Biochemist: The target is a nucleoside 2-deoxyribosyltransferase-like protein from Chaetomiaceae, with this sequence: MVTTVRKPLPTPPKAQVIPAPGRAPTTGKLSVFLAGSITASSAGPDWRLPLIESLRGHQLTLFNPLREDWNASWREDMSFGPFREQVDWEQDMQERADVLVVYFGAMTDAPISLLELGLSARSPTKKIIVVCHNLYPKLGYVEIVSRRLGLDFFKVGNEKDLLWGVQERLLKLLRARLPRRAPPGQQSQQSA

The starting design is a 63-residue minibinder: MKDDLEEYMKILEEFAVDPEAEEMLEEFEELVEEGTEESDKEAEEAAEEFVRKYYRKYGALRR

Predicted structure:
């Protein structure tokens, strides 16, 4: 039995990754914006890289604000086009995404991440996952506010737990999105 | 907790750049080396105190 009807180019990972400033139409069943502290250092890559790799087998669209051509010397003001394009993209994609993940890393203020959380936190249709490193200086404030607003908040002390915790939550949301209806009263649908 | 303490060690080592911060790092390292349930809890508390004292002095403004 021969089943070769049409052979597309190599099947891409099921996850679609859209790095800034890309604006391609989403192809995933659930779209996620990966906001938060930048953690790239001499010790390893930013947390988004291993997270994206762990998610590549799933039907997600992942908006990644960390770009390959980012230059730490960029002027961060209105006069510099690439920075303006980045900020506009971040705002647009955060509005488009079904889910906002915000990671607050150790030993940093993360003021832009705090602003981004605040801009989305009261949206009734946005699913927001807030994860703080145990050594995030403003952990207490973010935890209190997140719980007050009913956001999905958790703490982590290491990268493995970060990746596991975010992956677990996103896959749960993805399953609920497919079929996108969760009629109450079904015995098998009492999910955690 | 052990995986957490390993990561905390790396963080504190990165940011312990003056004598007082180095003393706190040394205290943290001794507690982790002792390796009891009580000393591990004390190490966690020491790392949290390190953050409260030093993040504004040595932490970078980040996204």
């Amino acid at each position: 039995m021969v089943t070769t009807v049409r052979k597309p180019l190599p099947t891409p990972p099921k996850a679609q990754v859209i790095p800034a400033p890309g604006r391609a139409p989403t192809t995933g069943k659930l779209s996620v914006f990966l906001a938060g502290s930048i953690t790239a250092s001499s010790a390893g890559p930013d947390w988004r890289l291993p997270l994206i790799e762990s998610l590549r087998g799933h039907q997600l669209t992942l908006f990644n604000p960390l770009r390959e051509d980012w230059n730490a010397s960029w002027r961060e003001d209105m006069s510099f086009g690439p920075f303006r394009e980045q900020v506009d993209w971040e705002q647009d994609m955060q509005e488009r995404a079904d889910v906002l993940v915000v990671y607050f890393g150790a030993m940093t203020d993360a003021p832009i991440s705090l602003l981004e959380l605040g801009l989305s936190a009261r949206s009734p249709t946005k699913k927001i996952i807030v994860v703080c490193h145990n050594l995030y200086p403003k952990l207490g404030y973010v935890e209190i506010v997140s719980r007050r607003l009913g956001l999905d908040f958790f703490k982590v002390g290491n990268e493995k737990d970060l990746l596991w915790g975010v992956q677990e939550r996103l896959l749960k949301l993805l399953r609920a999105r497919l079929p996108r209806r969760a009629p109450p009263g079904q015995q098998s649908q009492q999910s955690a | 907790m052990k995986d957490d303490l390993e990561e905390y060690m790396k963080i504190l080592e990165e940011f312990a750049v003056d004598p007082e911060a180095e003393e706190m790092l040394e205290e943290f390292e001794e507690l982790v080396e002792e390796g009891t349930e009580e000393s591990d809890k004390e190490a966690e508390e020491a790392a949290e105190e390190f953050v409260r004292k030093y993040y504004r002095k040595y932490g970078a403004l980040r996204r």

Where do the two meet?

Structural biologist: Binder helices 1 and 3 cover a hydrophobic patch formed by the target's M107, L135 and P137, using Y8, I11, F15, A47, V51 and Y55. Beside it, the binder's D4, E7 and Y8 hydrogen-bond to the target's N158, H133 and N134, respectively. The binder's tail ends in R63, which forms salt bridges with the target's E90 and E116. These structures and all the effects on binding, however plausible, are computed rather than measured.

Biochemist: With the starting design as the baseline, should the binder replacements E48H and F50R go into affinity maturation?

Structural biologist: No; together they are predicted to undermine binding severely. In the baseline, these helix 3 residues only graze the target, E48 at L135 and F50 at M107. The mutant cannot be placed reliably on the target, so there are no new contacts to explain the loss or assign it to either replacement.

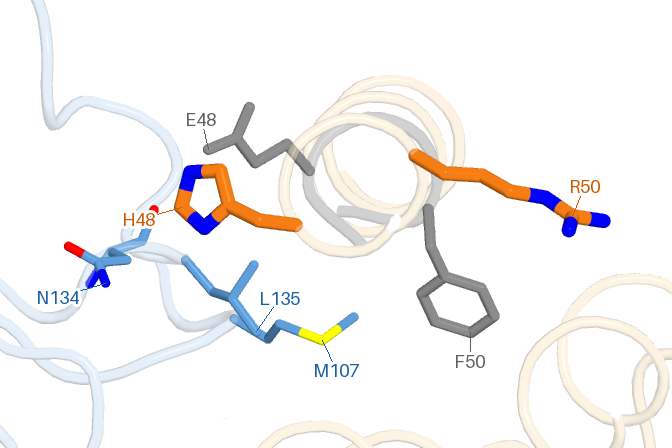
E48H and F50R near target M107, N134 and L135, with old side chains gray, new ones orange and target residues blue. Dashes in these pictures mark polar contacts in a single prediction; the description keeps to bonds found in a majority of the models.

Biochemist: Does E7Y with Y8D make the binder less effective?

Structural biologist: No; it is predicted to be about equally effective. On helix 1, Y7 lies against the target's H133, N158 and E159, without the hydrogen bonds of E7. D8 keeps only the old tyrosine's contact with target L135. New contacts elsewhere, including a hydrogen bond from binder E14 to target S42, may compensate. The baseline stays.

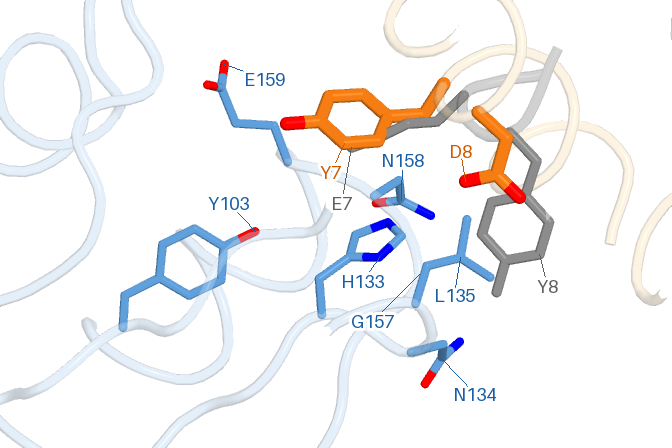
E7Y and Y8D, with target residues including H133, N134, L135 and N158.

Biochemist: How would you rate V51A: helps, hurts or neutral?

Structural biologist: It helps predicted binding. V51, on helix 3, touches the target's M107, L135 and P137, whereas alanine reaches only L135. However, the binder's I11 and F50 now settle against target M107, and its R62 gains a backbone hydrogen bond with target I38, although its Y55 loses one to target D109. A smaller side chain may let its neighbours fit more closely. This mutant becomes the baseline.

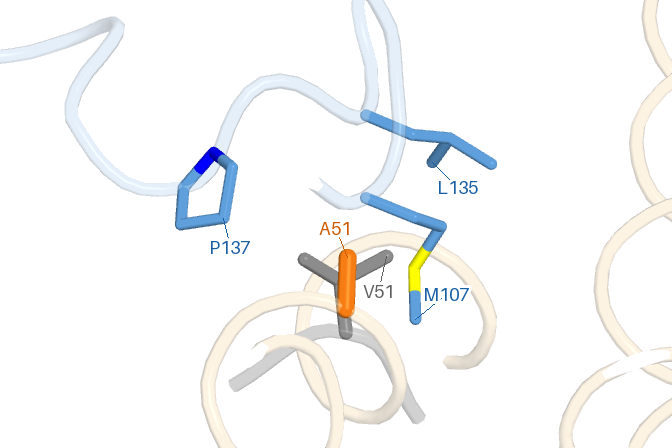
V51A beside target M107, L135 and P137.

Biochemist: How does E48Q affect the thermodynamic favourability of binding?

Structural biologist: It goes up in the prediction. E48 only brushes the target's N134 and L135, while Q48 hydrogen-bonds to the backbone of N134. An amide can donate a hydrogen bond where a carboxylate cannot, which may explain the gain. One helical turn away, binder E44 also gains a hydrogen bond to that asparagine. E48Q joins V51A in the baseline.

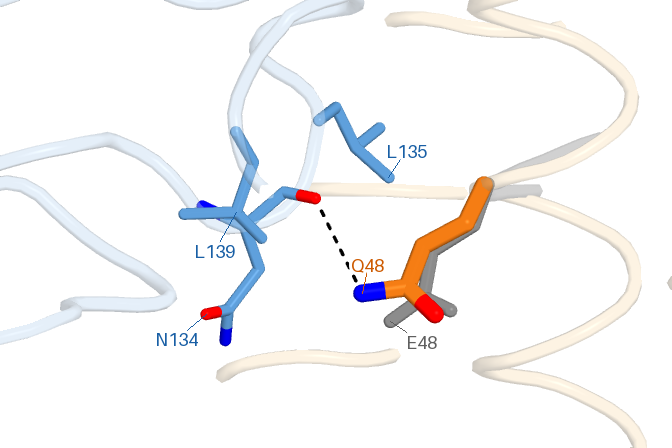
E48Q beside target N134, L135 and L139.

Biochemist: Tell me whether the A51F mutant gains or loses affinity.

Structural biologist: It loses a great deal of predicted affinity. Phenylalanine reaches the target's M107 as well as L135, but binder I11 loses M107, and binder Y8 no longer rests against target H133 and G157. The ring probably wedges the surfaces apart, consistent with alanine also outperforming valine. A51 stays.

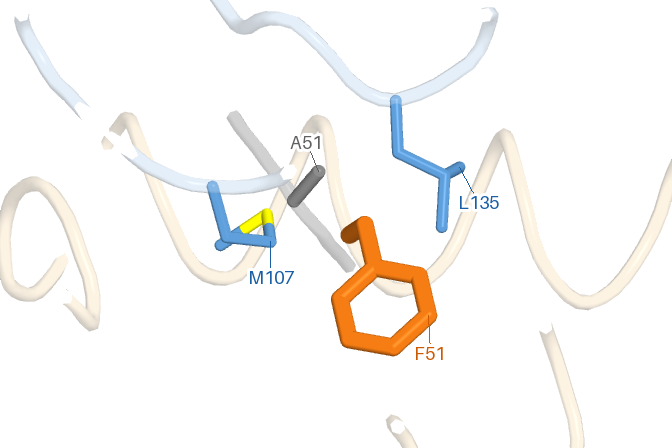
A51F with target M107 and L135.

Biochemist: Is L12F with F50M an improvement over the baseline?

Structural biologist: No, it is predicted to be a step backward. On helix 1, F12 meets the target's M107 and L135, where leucine hardly reached L135. But M50 gives up the old ring's contact with M107, and binder I11 loses both of those target residues. Either replacement could be responsible, and neither is kept.

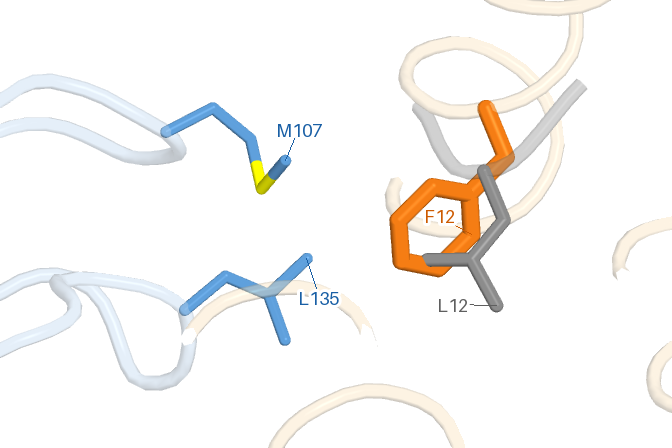
L12F with target M107 and L135.

Biochemist: Should Y55F go into affinity maturation?

Structural biologist: It is optional; predicted binding seems unaffected. Both rings sit on helix 3 against the target's M107, T108, D109 and P137. Removing the hydroxyl costs a hydrogen bond to target K138, while binder R56 gains a backbone one with target M107. The ring appears to matter more than its hydroxyl. The baseline keeps tyrosine.

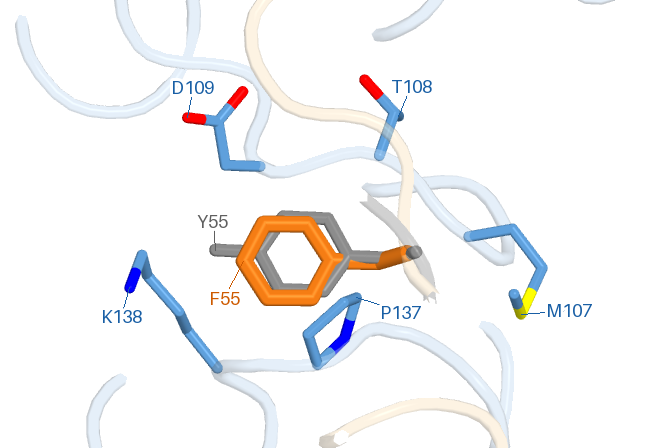
Y55F among target M107, T108, D109, P137 and K138.

Biochemist: Do F15Y and Q48K together render the binder less effective?

Structural biologist: No; modelled binding is about the same. On helix 1, Y15 covers target M107 as phenylalanine does. K48 loses the hydrogen bond to the target's N134 backbone, while binder R56 gains a backbone bond with M107. Glutamine's bond thus seems dispensable in this pairing, though one replacement could be masking the other. Neither is carried forward.

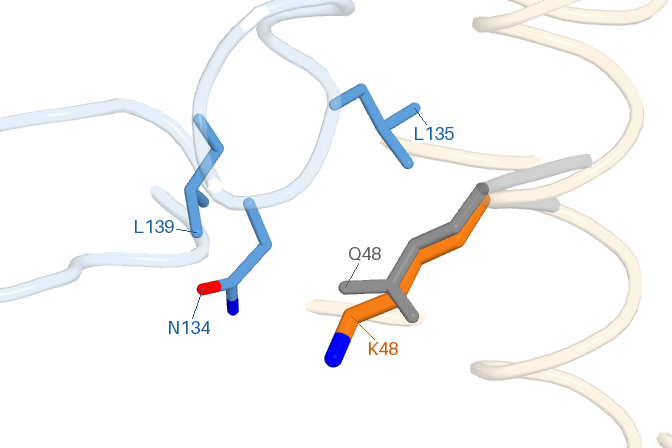
Q48K near target N134, L135 and L139.

Biochemist: Does E44D help, hurt or make no difference?

Structural biologist: It hurts predicted binding. E44, on helix 3, hydrogen-bonds to target N134. Aspartate has the same charge but is one methylene shorter and scarcely reaches it. Binder Q48 also loses its bond to that residue, and binder A47 leaves target L135. Reach seems important here, and E44 stays.

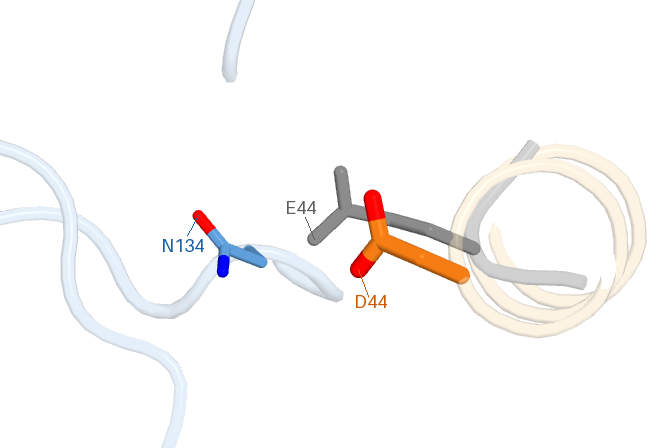
E44D beside target N134.

Biochemist: What does Q48S do to the favourability of binding?

Structural biologist: It is computed to go down. Serine only skims the target's N134 and L135, and the hydrogen bonds to N134 from binder positions 48 and 44 both disappear. Since lysine is tolerated alongside F15Y, a long, non-acidic side chain may be what suits this spot. The baseline keeps Q48.

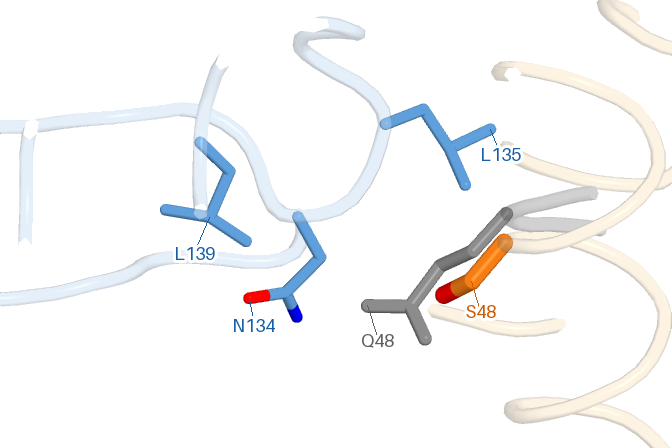
Q48S near target N134, L135 and L139.

Biochemist: Does the E44Y mutant gain or lose affinity?

Structural biologist: It is expected to lose affinity. Tyrosine still hydrogen-bonds to target N134 and also leans against it, so the local contacts do not explain the loss. The cost may lie on helix 1, where binder D3 loses a salt bridge with target K160, and binder E7 loses its hydrogen bond to target H133. The baseline is unchanged.

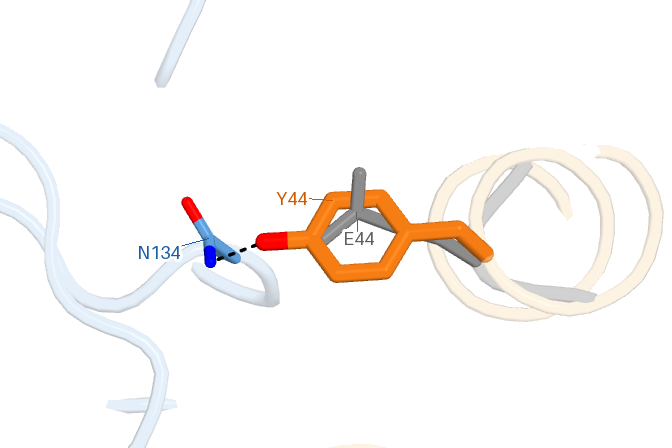
E44Y beside target N134.

Biochemist: Does F50H improve on the baseline?

Structural biologist: No, predicted binding slips. Phenylalanine rests on target M107, whereas the smaller, more polar histidine makes little contact with it. Binder Y55 gains a hydrogen bond to that residue's backbone, but the salt bridge from binder D3 to target K160 goes. Methionine's greasy side chain probably prefers the hydrophobic ring, so F50 remains.

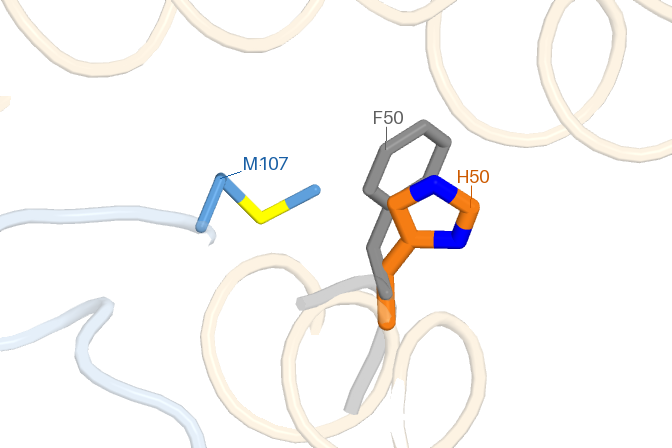
F50H beside target M107.

Biochemist: Should D4E and E44R go forward together?

Structural biologist: No; they are predicted to weaken binding. On helix 1, E4 stays against target G157 and avoids the like charge of target D161, but loses the hydrogen bond to target N158. R44 gives up the bond to target N134 and finds no lasting partner. Each position sheds a hydrogen bond, so their shares of the loss are unclear.

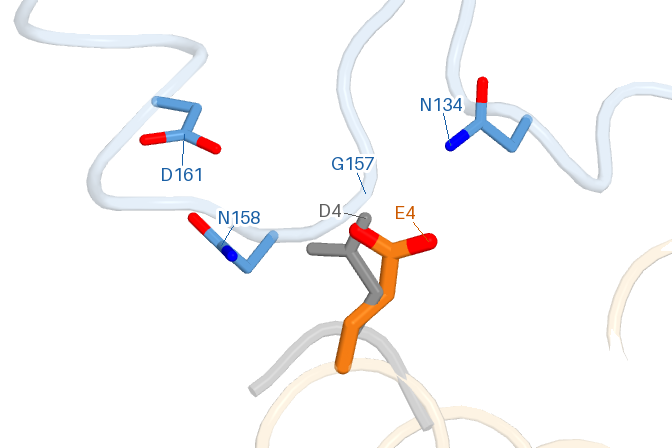
D4E with target N134, G157, N158 and D161.

Biochemist: Does Y55N make the binder less effective?

Structural biologist: Yes, less effective in the prediction. Asparagine still touches the target's M107 and P137, but loses T108, D109 and the hydrogen bond to K138. Phenylalanine also lacks that bond and is tolerated, so losing the ring's broad surface is the likelier cause. Y55 stays.

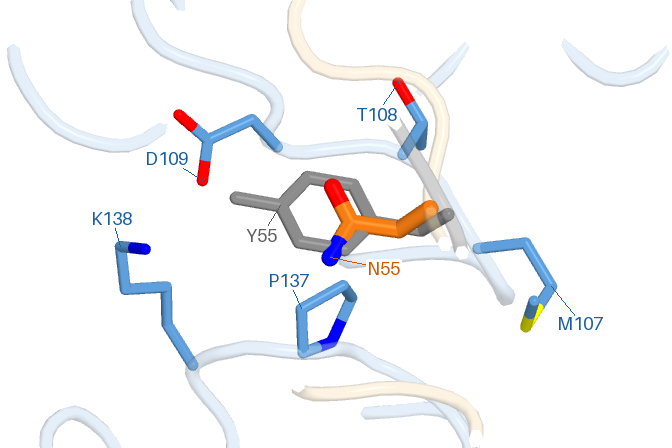
Y55N among target M107, T108, D109, P137 and K138.

Biochemist: Rate E44N: helps, hurts or neutral?

Structural biologist: It hurts modelled binding. Asparagine loses the hydrogen bond to target N134 and makes no stable contact in its place, while binder E7 loses its bond to target H133. Given the aspartate, tyrosine and arginine mutants, this position may need glutamate's length and charge together. E44 is retained.

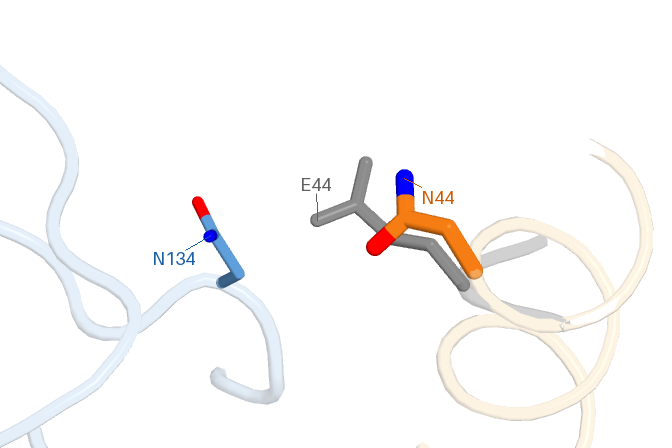
E44N beside target N134.

Biochemist: How is the favourability of binding affected by F15W with F50M?

Structural biologist: It falls sharply in the prediction. W15 keeps the contact with target M107, but M50 loses it, as does binder Y55, and binder A47 comes off target L135. The bulkier tryptophan may disturb packing around the methionine, although F50M also appears in an earlier weakened mutant and neither replacement is seen alone. The baseline stands.

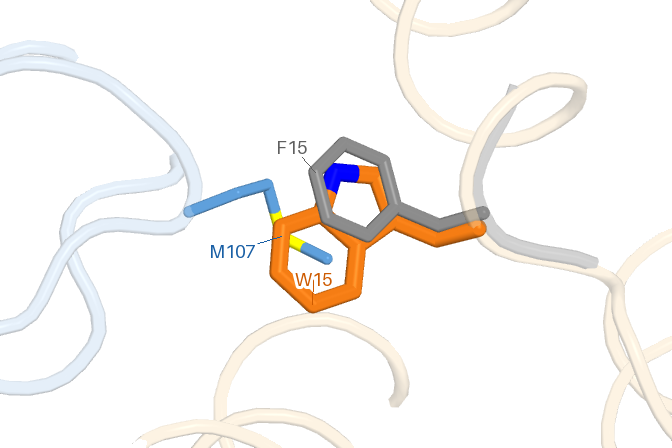
F15W beside target M107.

Biochemist: Tell me whether the mutant with Y54H and L61S gains or loses affinity.

Structural biologist: It gains predicted affinity. Position 54, on helix 3, only grazes target M107 with either side chain. In the tail, S61 keeps leucine's contact with target P111 but loses the one with D109, and binder D3 loses its salt bridge to target K160. These contacts do not explain the gain. Both replacements enter the baseline.

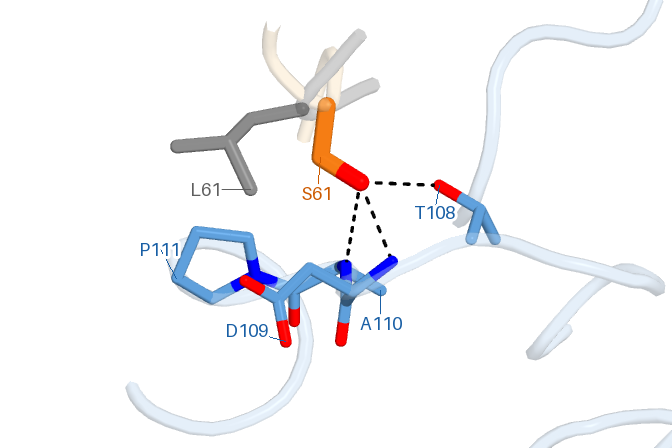
L61S near target T108, D109, A110 and P111.

Biochemist: Is E6K with A60G an improvement over that baseline?

Structural biologist: Yes, it is a predicted improvement. Position 6, on helix 1, has no consistent target contact before or after. In the tail, G60 just brushes target D109, where alanine had no steady partner, and the backbone of binder S61 gains a hydrogen bond to that aspartate. Glycine's flexibility may allow this, but the charge reversal could also contribute. Both are kept.

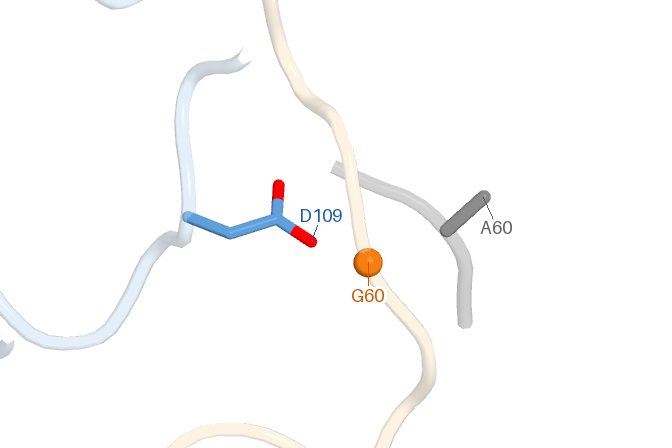
A60G beside target D109.

Biochemist: Which design comes out best overall?

Structural biologist: The one carrying E6K, E48Q, V51A, Y54H, A60G and L61S, which is predicted to bind far better than the start and has a confidently modelled interface: MKDDLKEYMKILEEFAVDPEAEEMLEEFEELVEEGTEESDKEAEEAAQEFARKHYRKYGGSRR

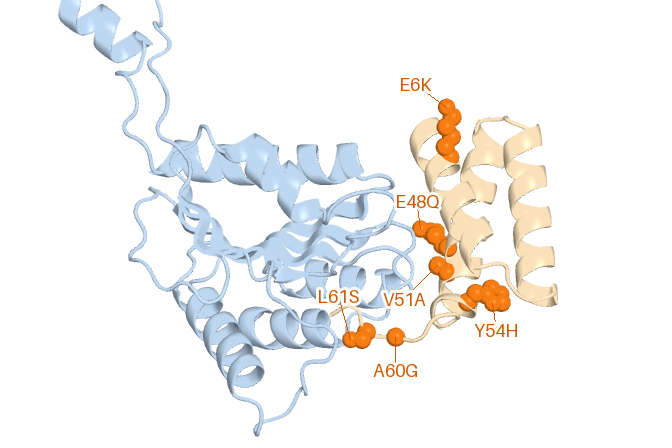
The whole final complex, with the target pale blue, the binder pale orange and side chains that differ from the start as orange spheres.

Biochemist: So what does this target want from a binder?

Structural biologist: The predictions favor a close hydrophobic fit over the target's M107, L135 and P137. The binder supplies it with I11, A47, rings at 8, 15, 50 and 55, and a small alanine at 51. Tyrosine and phenylalanine serve about equally at 55.

At the polar edge, they favor binder E44 and Q48 hydrogen-bonding to target N134, while binder D4 and E7 engage target N158 and H133. In the tail, R63 pairs with the target's E90 and E116, though no mutant tests it. Binder G60 and S61 are favored too, each only as part of a double replacement.

The predictions argue against bulk at binder position 51, giving up phenylalanine at 50 or the ring at 55, shortening 48 to serine, and exchanging E44, even for aspartate.